The target is a BON domain-containing protein from Sinorhizobium, and the sequence used here may represent a single domain of it. The site spans a helix and the edge of a neighbouring β-sheet, and the binder is a nanobody (VHH) of 124 residues.

Target sequence: MSDTSNIFHVFPKKTKKRSEEPDIETAVTQALSSTGALDASYVFVTADGAEVTLAGWVHTRREIATAIDIACSVSGVRAVRNELSLD

Starting nanobody: QVQLVESGGGLVQPGGSLRLSCAASGFTFSDYGVGWFRQDPGKEREFVAALSAGLDITAYADSVKGRFTISRDNAKNTLYLQMNNPKPEDTAVYYCARTDEDWIAISDDFYDYWGQGTQVTVSS

A model of the two together, with the target as the first chain:
Amino acid sequence: MSDTSNIFHVFPKKTKKRSEEPDIETAVTQALSSTGALDASYVFVTADGAEVTLAGWVHTRREIATAIDIACSVSGVRAVRNELSLD
Amino acid sequence: QVQLVESGGGLVQPGGSLRLSCAASGFTFSDYGVGWFRQDPGKEREFVAALSAGLDITAYADSVKGRFTISRDNAKNTLYLQMNNPKPEDTAVYYCARTDEDWIAISDDFYDYWGQGTQVTVSS
Repeated sequence: MSDTSNIFHVFPKKTKKRSEEPDIETAVTQALSSTGALDASYVFVTADGAEVTLAGWVHTRREIATAIDIACSVSGVRAVRNELSLD
Repeated sequence: QVQLVESGGGLVQPGGSLRLSCAASGFTFSDYGVGWFRQDPGKEREFVAALSAGLDITAYADSVKGRFTISRDNAKNTLYLQMNNPKPEDTAVYYCARTDEDWIAISDDFYDYWGQGTQVTVSS
């Protein structure tokens, strides 16, 4: 069986496509703010295409896991970097 | 030489359990994000679970939440996937993989090293 899977993974280029909907940064920010499962008051979201960084502070390790899980669930997100600290 | 070797696959009945292992060598295991993916023949690889470097922050595909648990043992350089209450749709070849940075990544193109895979078959 020939293996052609590697061709598409050699150049992991992320192209952000603009749409009439909110961008990924806004969508993740809104998802975090609306959850009720964490205090997102001090969470800062940045996005570079499909790559999202969460920075700032939350209260517990469980809140870090919750924030990452929510960010990963937003449409268009492909990777998340955790830069959250505990306060 | 970076190597990832999966083991622990096999036949399991629905409602049972199975633990997959991924032995890692050739790199500092705690410095990298790691994850599990799975693939049926003829389909794209599907994200299962990811674990961050250092802090053990996890993410899971919706289809496995509450049933599968990713974990690691840094002393043994081993990544685990505990598969509880498996379903027939969980049948696949399971791969462990490592990112090139500290990502919690749900897309396979963020992973630069892959194991050879271990077959899991959920009967019925």

Numbering is sequential along each chain and follows no antibody scheme. All structures and binding effects are computed rather than measured, and may be mistaken.

In the starting model, CDR3 runs alongside the sheet edge, where binder Ile104 and Ile106 form main-chain hydrogen bonds with target Val80 and Arg78. Binder Glu101 and Asp109 pair with target Arg81 and Arg78. CDR2 rests on the helix, and Lys65 of the nanobody framework forms a salt bridge with target Asp69. Each mutant is built from, and compared with, the best nanobody so far, termed the reference.

## Mutant 1: position 57

The substitution p.Ile57Phe alters a CDR2 residue that lies against Ile64 and Ile68 of the target helix. Grafting it onto the starting design improves the predicted grip on the target, and the mutant becomes the reference. Phe57 retains both contacts and also reaches target Arg61 and Ala65, so the larger ring probably helps by covering more of the helix.

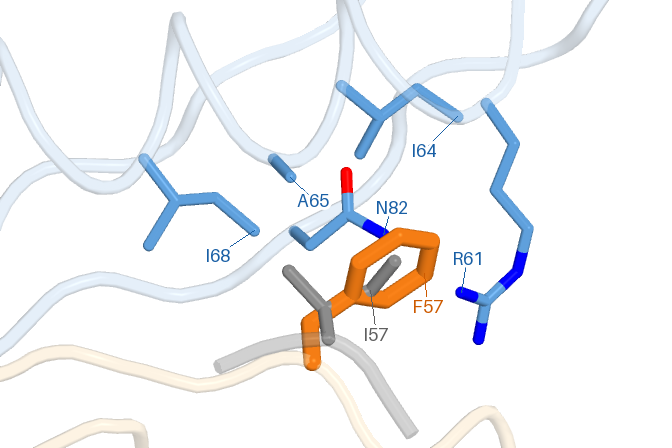
The p.Ile57Phe site, with the old side chain in gray, the new one in orange, and target residues including Arg61, Ile64, Ala65 and Ile68 in blue. Each close-up shows one of several predicted models, with close polar atoms joined by dashes; the description keeps to bonds found in a majority of the models.

## Mutant 2: positions 57, 105, 106 and 110

In p.Phe57Trp/p.Ala105Ile/p.Ile106Lys/p.Phe110Tyr, the residues replaced touch, respectively, the target's helix, its Ala79, its Cys72 and Arg78, and its Glu51, Arg78 and Ala79. The computed effect on binding is strongly unfavorable, and the reference stands. Trp57 keeps the same partners, while Ile105 only grazes the target. Lys106 gains hydrogen bonds to the backbone of target Cys72 and Val77, and Tyr110 to target Glu51, but binder Glu101 loses its salt bridge. The new bonds apparently fail to repay the cost, which cannot be assigned to any one substitution.

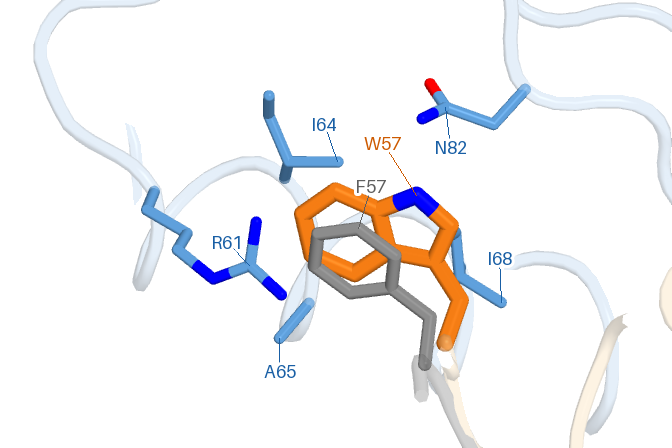
The p.Phe57Trp site beside target Arg61, Ile64, Ala65 and Ile68, with the old binder laid onto the new pose.

## Mutant 3: positions 55, 101, 105 and 107

The set p.Leu55Ile/p.Glu101Val/p.Ala105Phe/p.Ser107Thr spans CDR2 and CDR3. The backbones of Leu55 and Ser107 hydrogen-bond to target Arg61 and Arg78, Glu101 pairs with target Arg81, and Ala105 touches target Ala79. Carrying these substitutions, the binder is expected to attach far less firmly, and they are discarded. No reliable bound arrangement emerges, so the lost charge pair and crowding at position 105 are only possible explanations.

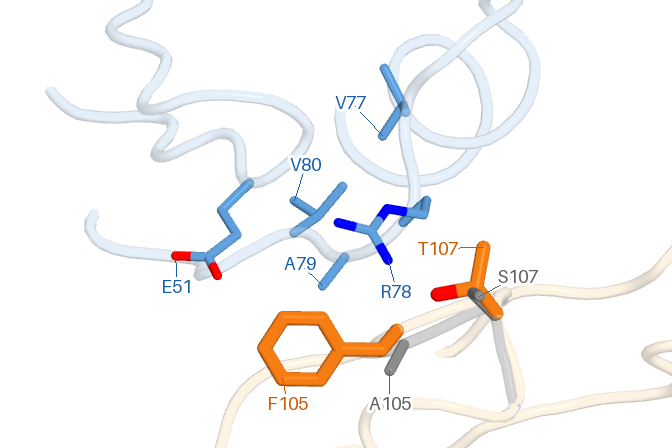
The p.Ala105Phe/p.Ser107Thr sites near target Arg78, Ala79 and Val80, with the mutant laid onto the earlier pose.

## Mutant 4: position 107

Binder Ser107, replaced in p.Ser107Asp, lies against target Arg78 and shares a main-chain hydrogen bond with it. Introducing the aspartate loosens the modelled grip, so serine is retained. Asp107 preserves both interactions and adds a salt bridge to the arginine, and the contacts therefore do not explain the loss. Binder Asp109 already pairs with that residue, and another acid nearby may cost more in repulsion and desolvation than it returns.

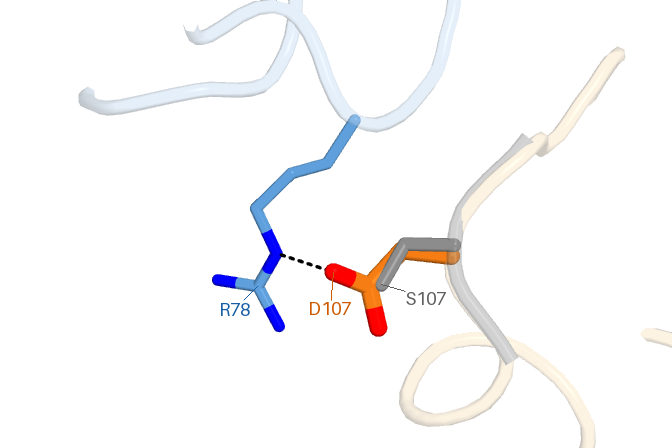
The p.Ser107Asp site next to target Arg78.

## Mutant 5: positions 103, 106, 107 and 110

The combination p.Trp103Phe/p.Ile106Leu/p.Ser107Asp/p.Phe110Leu replaces a tryptophan that covers target Glu51, Ala79, Val80 and Arg81, along with residues surrounding target Arg78. The predicted effect is essentially neutral, and the reference is unchanged. Phe103 reaches only target Ala79 and Arg81, Leu106 adds target Val77, and Leu110 makes scant contact. Asp107 exchanges the main-chain bond for a salt bridge. Because that aspartate is unfavorable alone, something among the other substitutions probably compensates.

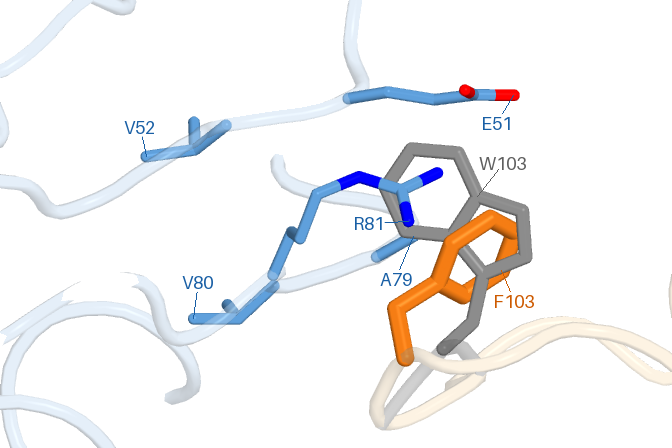
The p.Trp103Phe site with target Glu51, Ala79, Val80 and Arg81.

## Mutant 6: positions 101, 102, 104 and 110

The set p.Glu101Pro/p.Asp102Gly/p.Ile104Phe/p.Phe110Gly lies wholly in CDR3. Glu101 pairs with target Arg81, which Asp102 merely brushes. Ile104 meets target Ile68 and Val80, and Phe110 meets target Glu51, Arg78 and Ala79. With these changes the binder is predicted to hold far less firmly, and none is kept. The complex cannot be modelled with confidence. A proline and two glycines may disturb the loop's shape, though their effects are not separable from the lost side-chain contacts or the added bulk at 104.

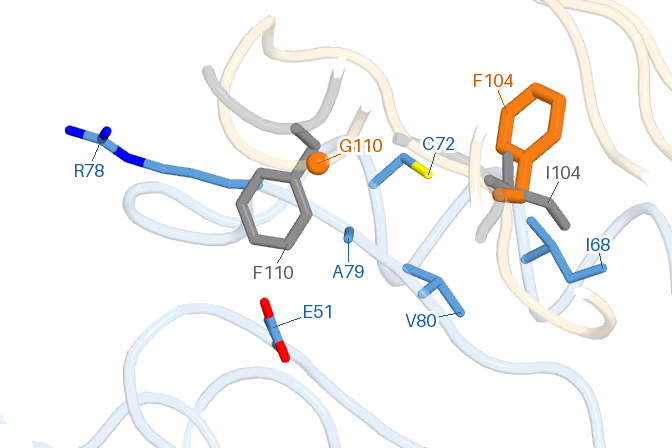
The p.Ile104Phe/p.Phe110Gly sites with target Glu51, Ile68, Cys72, Arg78 and Val80.

## Mutant 7: position 106

The substitution p.Ile106Trp changes the side chain lodged between target Cys72 and Arg78. Grafting it onto the reference greatly loosens the predicted grip, and it is rejected. The mutant has no dependable pose. Plausibly, the indole is too large to fit between helix and sheet while the backbone stays paired with the target.

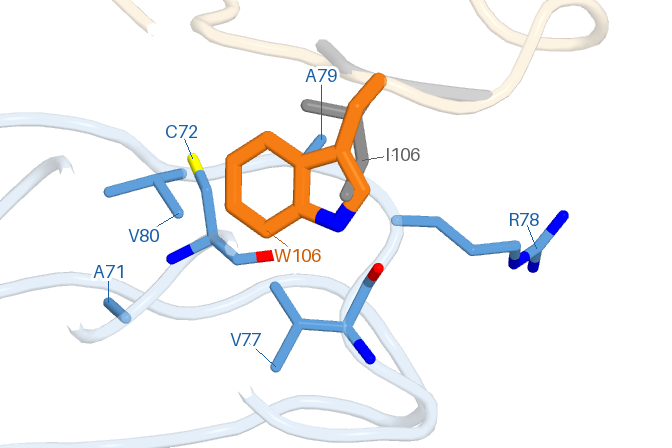
The p.Ile106Trp site among target Cys72, Val77 and Arg78, with the mutant laid onto the earlier pose.

## Mutant 8: position 106

In p.Ile106Leu, the same isoleucine, in contact with target Cys72 and Arg78, gives way to its isomer. The computed effect on binding is favorable, and this mutant becomes the reference. Leu106 keeps the same partners and the main-chain bond, while binder Ala105 loses touch with target Ala79. These contacts do not account for the gain, although moving the branch away from the β-carbon may ease the fit.

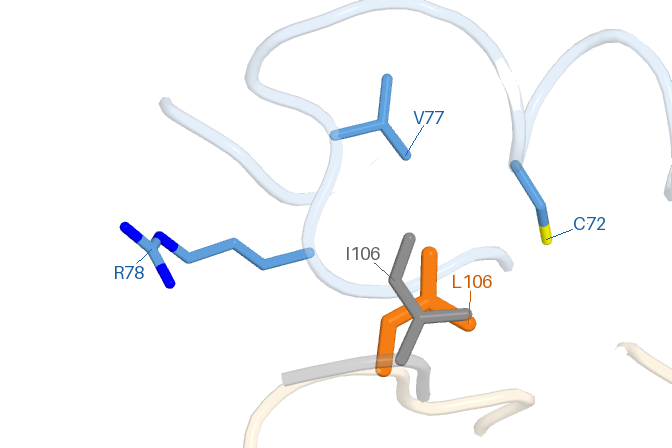
The p.Ile106Leu site with target Cys72, Val77 and Arg78.

## Mutant 9: position 106

The substitution p.Leu106Pro replaces a residue that touches target Cys72 and Arg78 and pairs with the latter's backbone. Carrying it, the binder is expected to attach much less firmly, so leucine stays. Pro106 still touches both residues, but the main-chain hydrogen bond disappears. Proline has no amide hydrogen to donate, which probably explains the loss despite new contacts elsewhere.

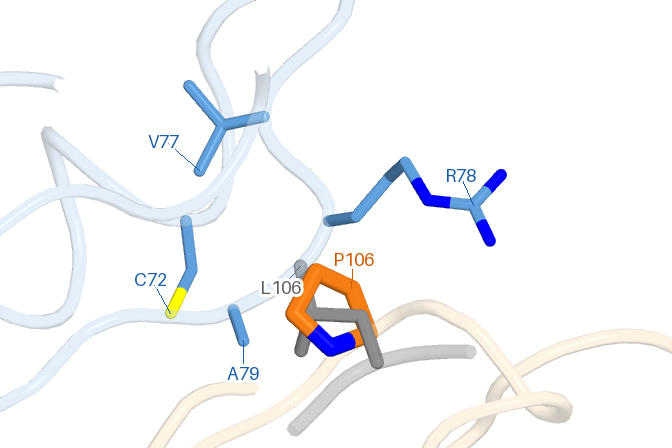
The p.Leu106Pro site with target Cys72, Val77, Arg78 and Ala79.

## Mutant 10: positions 102, 104, 106 and 107

In p.Asp102Asn/p.Ile104Leu/p.Leu106Arg/p.Ser107Ala, the outgoing Asp102 skims target Arg81 and Ile104 meets target Ile68 and Val80. Leu106 and Ser107 both touch target Arg78, the leucine also reaching target Cys72. The predicted effect is strongly unfavorable, and the reference stands. Backbone pairing survives, and Arg106 hydrogen-bonds to the main chain of target Cys72, but it no longer nestles against target Arg78. A positive charge beside that arginine is a plausible cause, though it is not tested alone.

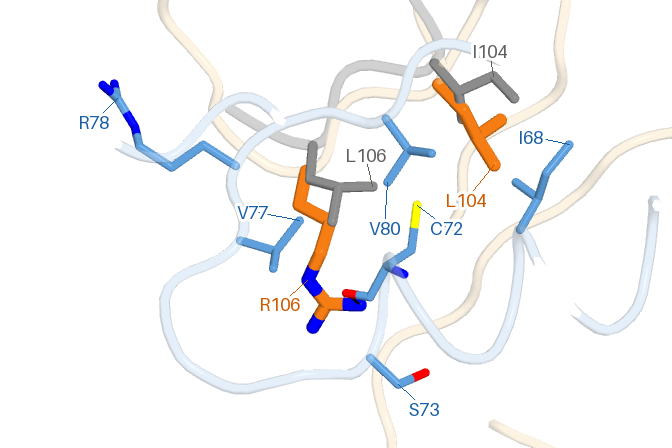
The p.Ile104Leu/p.Leu106Arg sites with target Ile68, Cys72, Arg78 and Val80.

## Mutant 11: position 110

The substitution p.Phe110Leu removes a ring that spans target Glu51, Arg78 and Ala79. Adding it to the reference improves the modelled grip, and it is carried forward. Leu110 touches only target Arg78, and binder Trp103 and Ile104 lose contact with target Val80 and Ile68, respectively. The contacts offer no explanation, but the smaller side chain may let CDR3 settle with less strain.

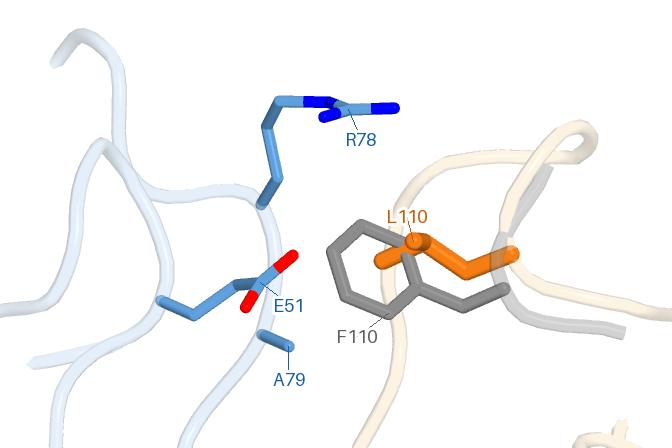
The p.Phe110Leu site with target Glu51, Arg78 and Ala79.

## Mutant 12: positions 53, 55, 56 and 112

Of the residues altered in p.Ala53Gly/p.Leu55Glu/p.Asp56Ser/p.Asp112Asn, Leu55 lightly touches target Arg61 and the others make no consistent contact. The computed effect on binding is favorable, and all four substitutions enter the reference. Glu55 forms a backbone hydrogen bond to target Arg61, Ser56 brushes the same residue, and Gly53 and Asn112 remain without a stable partner. A better arrangement of CDR2 near the arginine may contribute, but no single substitution can be credited.

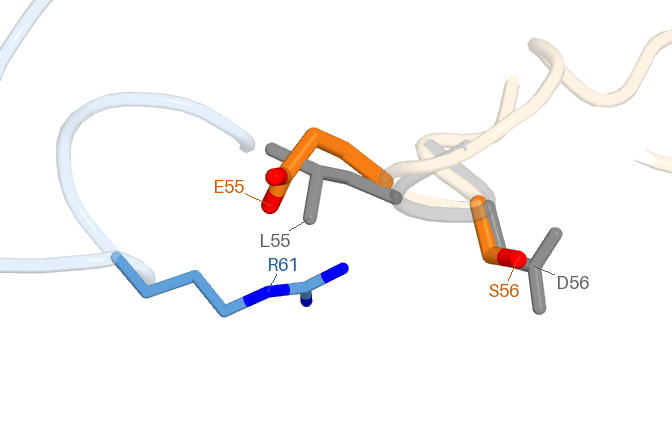
The p.Leu55Glu/p.Asp56Ser sites beside target Arg61.

## Mutant 13: positions 57, 59, 106 and 107

The set p.Phe57Val/p.Ala59Gly/p.Leu106Arg/p.Ser107Val involves both halves of the site. Phe57 covers the target helix, Ala59 and Leu106 touch target Cys72, and Leu106 and Ser107 flank target Arg78. So altered, the binder is predicted to attach far less firmly, and the set is dropped. No trustworthy pose is available. Reduced coverage of the helix and the charge at 106 may both play a part.

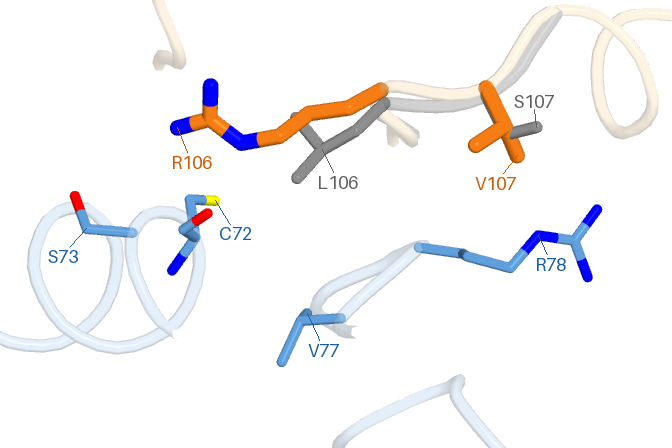
The p.Leu106Arg/p.Ser107Val sites near target Cys72 and Arg78, with the mutant laid onto the earlier pose.

## Mutant 14: position 106

In p.Leu106Thr, a smaller, polar residue replaces the leucine between target Cys72 and Arg78. Grafting it onto the reference loosens the predicted grip, and leucine is retained. Thr106 keeps the cysteine contact and the main-chain bond, and trades close packing against the arginine for a further hydrogen bond to its backbone. Well-fitted nonpolar bulk seems to be worth more here than the extra bond.

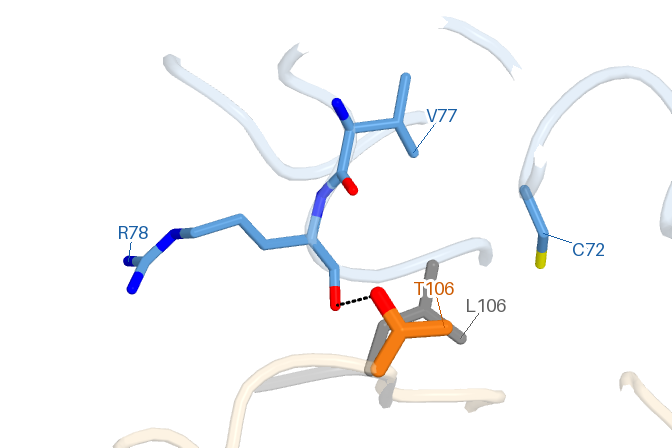
The p.Leu106Thr site with target Cys72, Val77 and Arg78.

## Mutant 15: position 55

The substitution p.Glu55Asp shortens a residue whose backbone hydrogen-bonds to target Arg61. It has no appreciable effect on predicted binding, and the reference keeps glutamate. Asp55 preserves that bond and adds another to target Asn82, while some CDR3 contacts shift. The length of the acidic side chain appears to matter little.

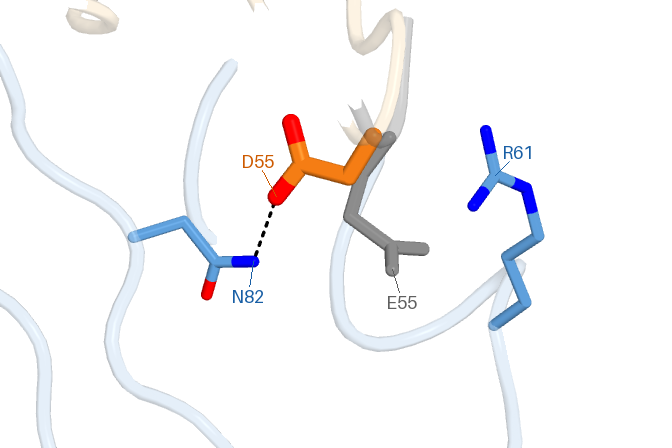
The p.Glu55Asp site with target Arg61 and Asn82.

## Mutant 16: position 110

The reversion p.Leu110Phe replaces a leucine that touches only target Arg78. Carrying it, the binder is expected to attach less firmly, and the reference stands. The ring regains target Glu51 and Ala79, and binder Trp103 regains target Val80, while binder Ile104 shifts from target Cys72 to Ile68. The preference for leucine thus holds with either version of CDR2, although the contacts again leave its cause unclear.

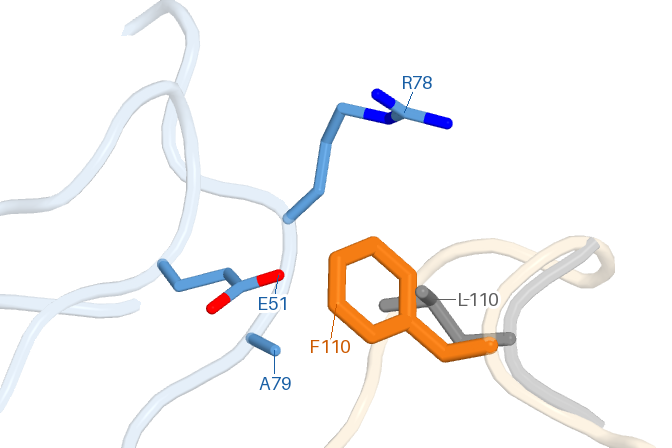
The p.Leu110Phe site with target Glu51, Arg78 and Ala79.

## The resulting design

Mutant 12 is the best design overall and is predicted to bind far better than the starting nanobody. It carries p.Ala53Gly/p.Leu55Glu/p.Asp56Ser/p.Ile57Phe/p.Ile106Leu/p.Phe110Leu/p.Asp112Asn, and its interface is modelled with confidence.

Final nanobody: QVQLVESGGGLVQPGGSLRLSCAASGFTFSDYGVGWFRQDPGKEREFVAALSGGESFTAYADSVKGRFTISRDNAKNTLYLQMNNPKPEDTAVYYCARTDEDWIALSDDLYNYWGQGTQVTVSS

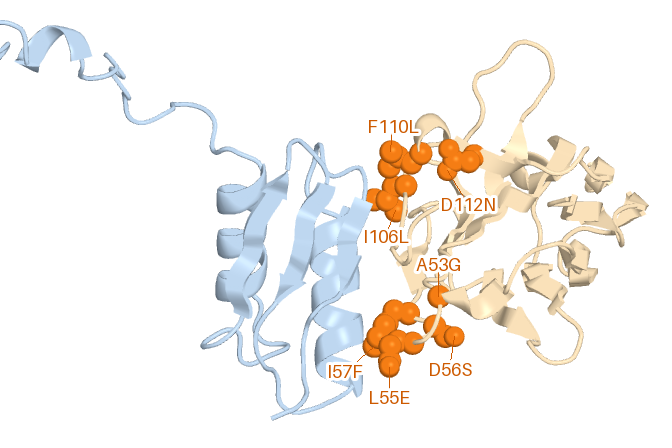
The whole final complex, with the target in pale blue, the binder in pale orange and side chains that differ from the start as orange spheres.

The predictions favor a binder whose CDR3 backbone, at positions 104 and 106, pairs with target Val80 and Arg78, and whose nonpolar side chains fit the adjoining surface. Single substitutions support phenylalanine over isoleucine at 57 against the helix, leucine at 106 between target Cys72 and Arg78, leucine over phenylalanine at 110, and serine over aspartate at 107. Either acid serves at 55, near target Arg61. The best model also retains binder Ala59 and Trp103 and the salt bridges of binder Lys65, Glu101 and Asp109, although none is tested individually.

The predictions disfavor proline, tryptophan and, less severely, threonine at 106. Combinations that place a positive charge there, or that replace Glu101 amid other loop changes, also fare poorly. On this surface, the models favor intact backbone pairing and side chains of suitable shape over the mere addition of hydrogen bonds, salt bridges or contacts.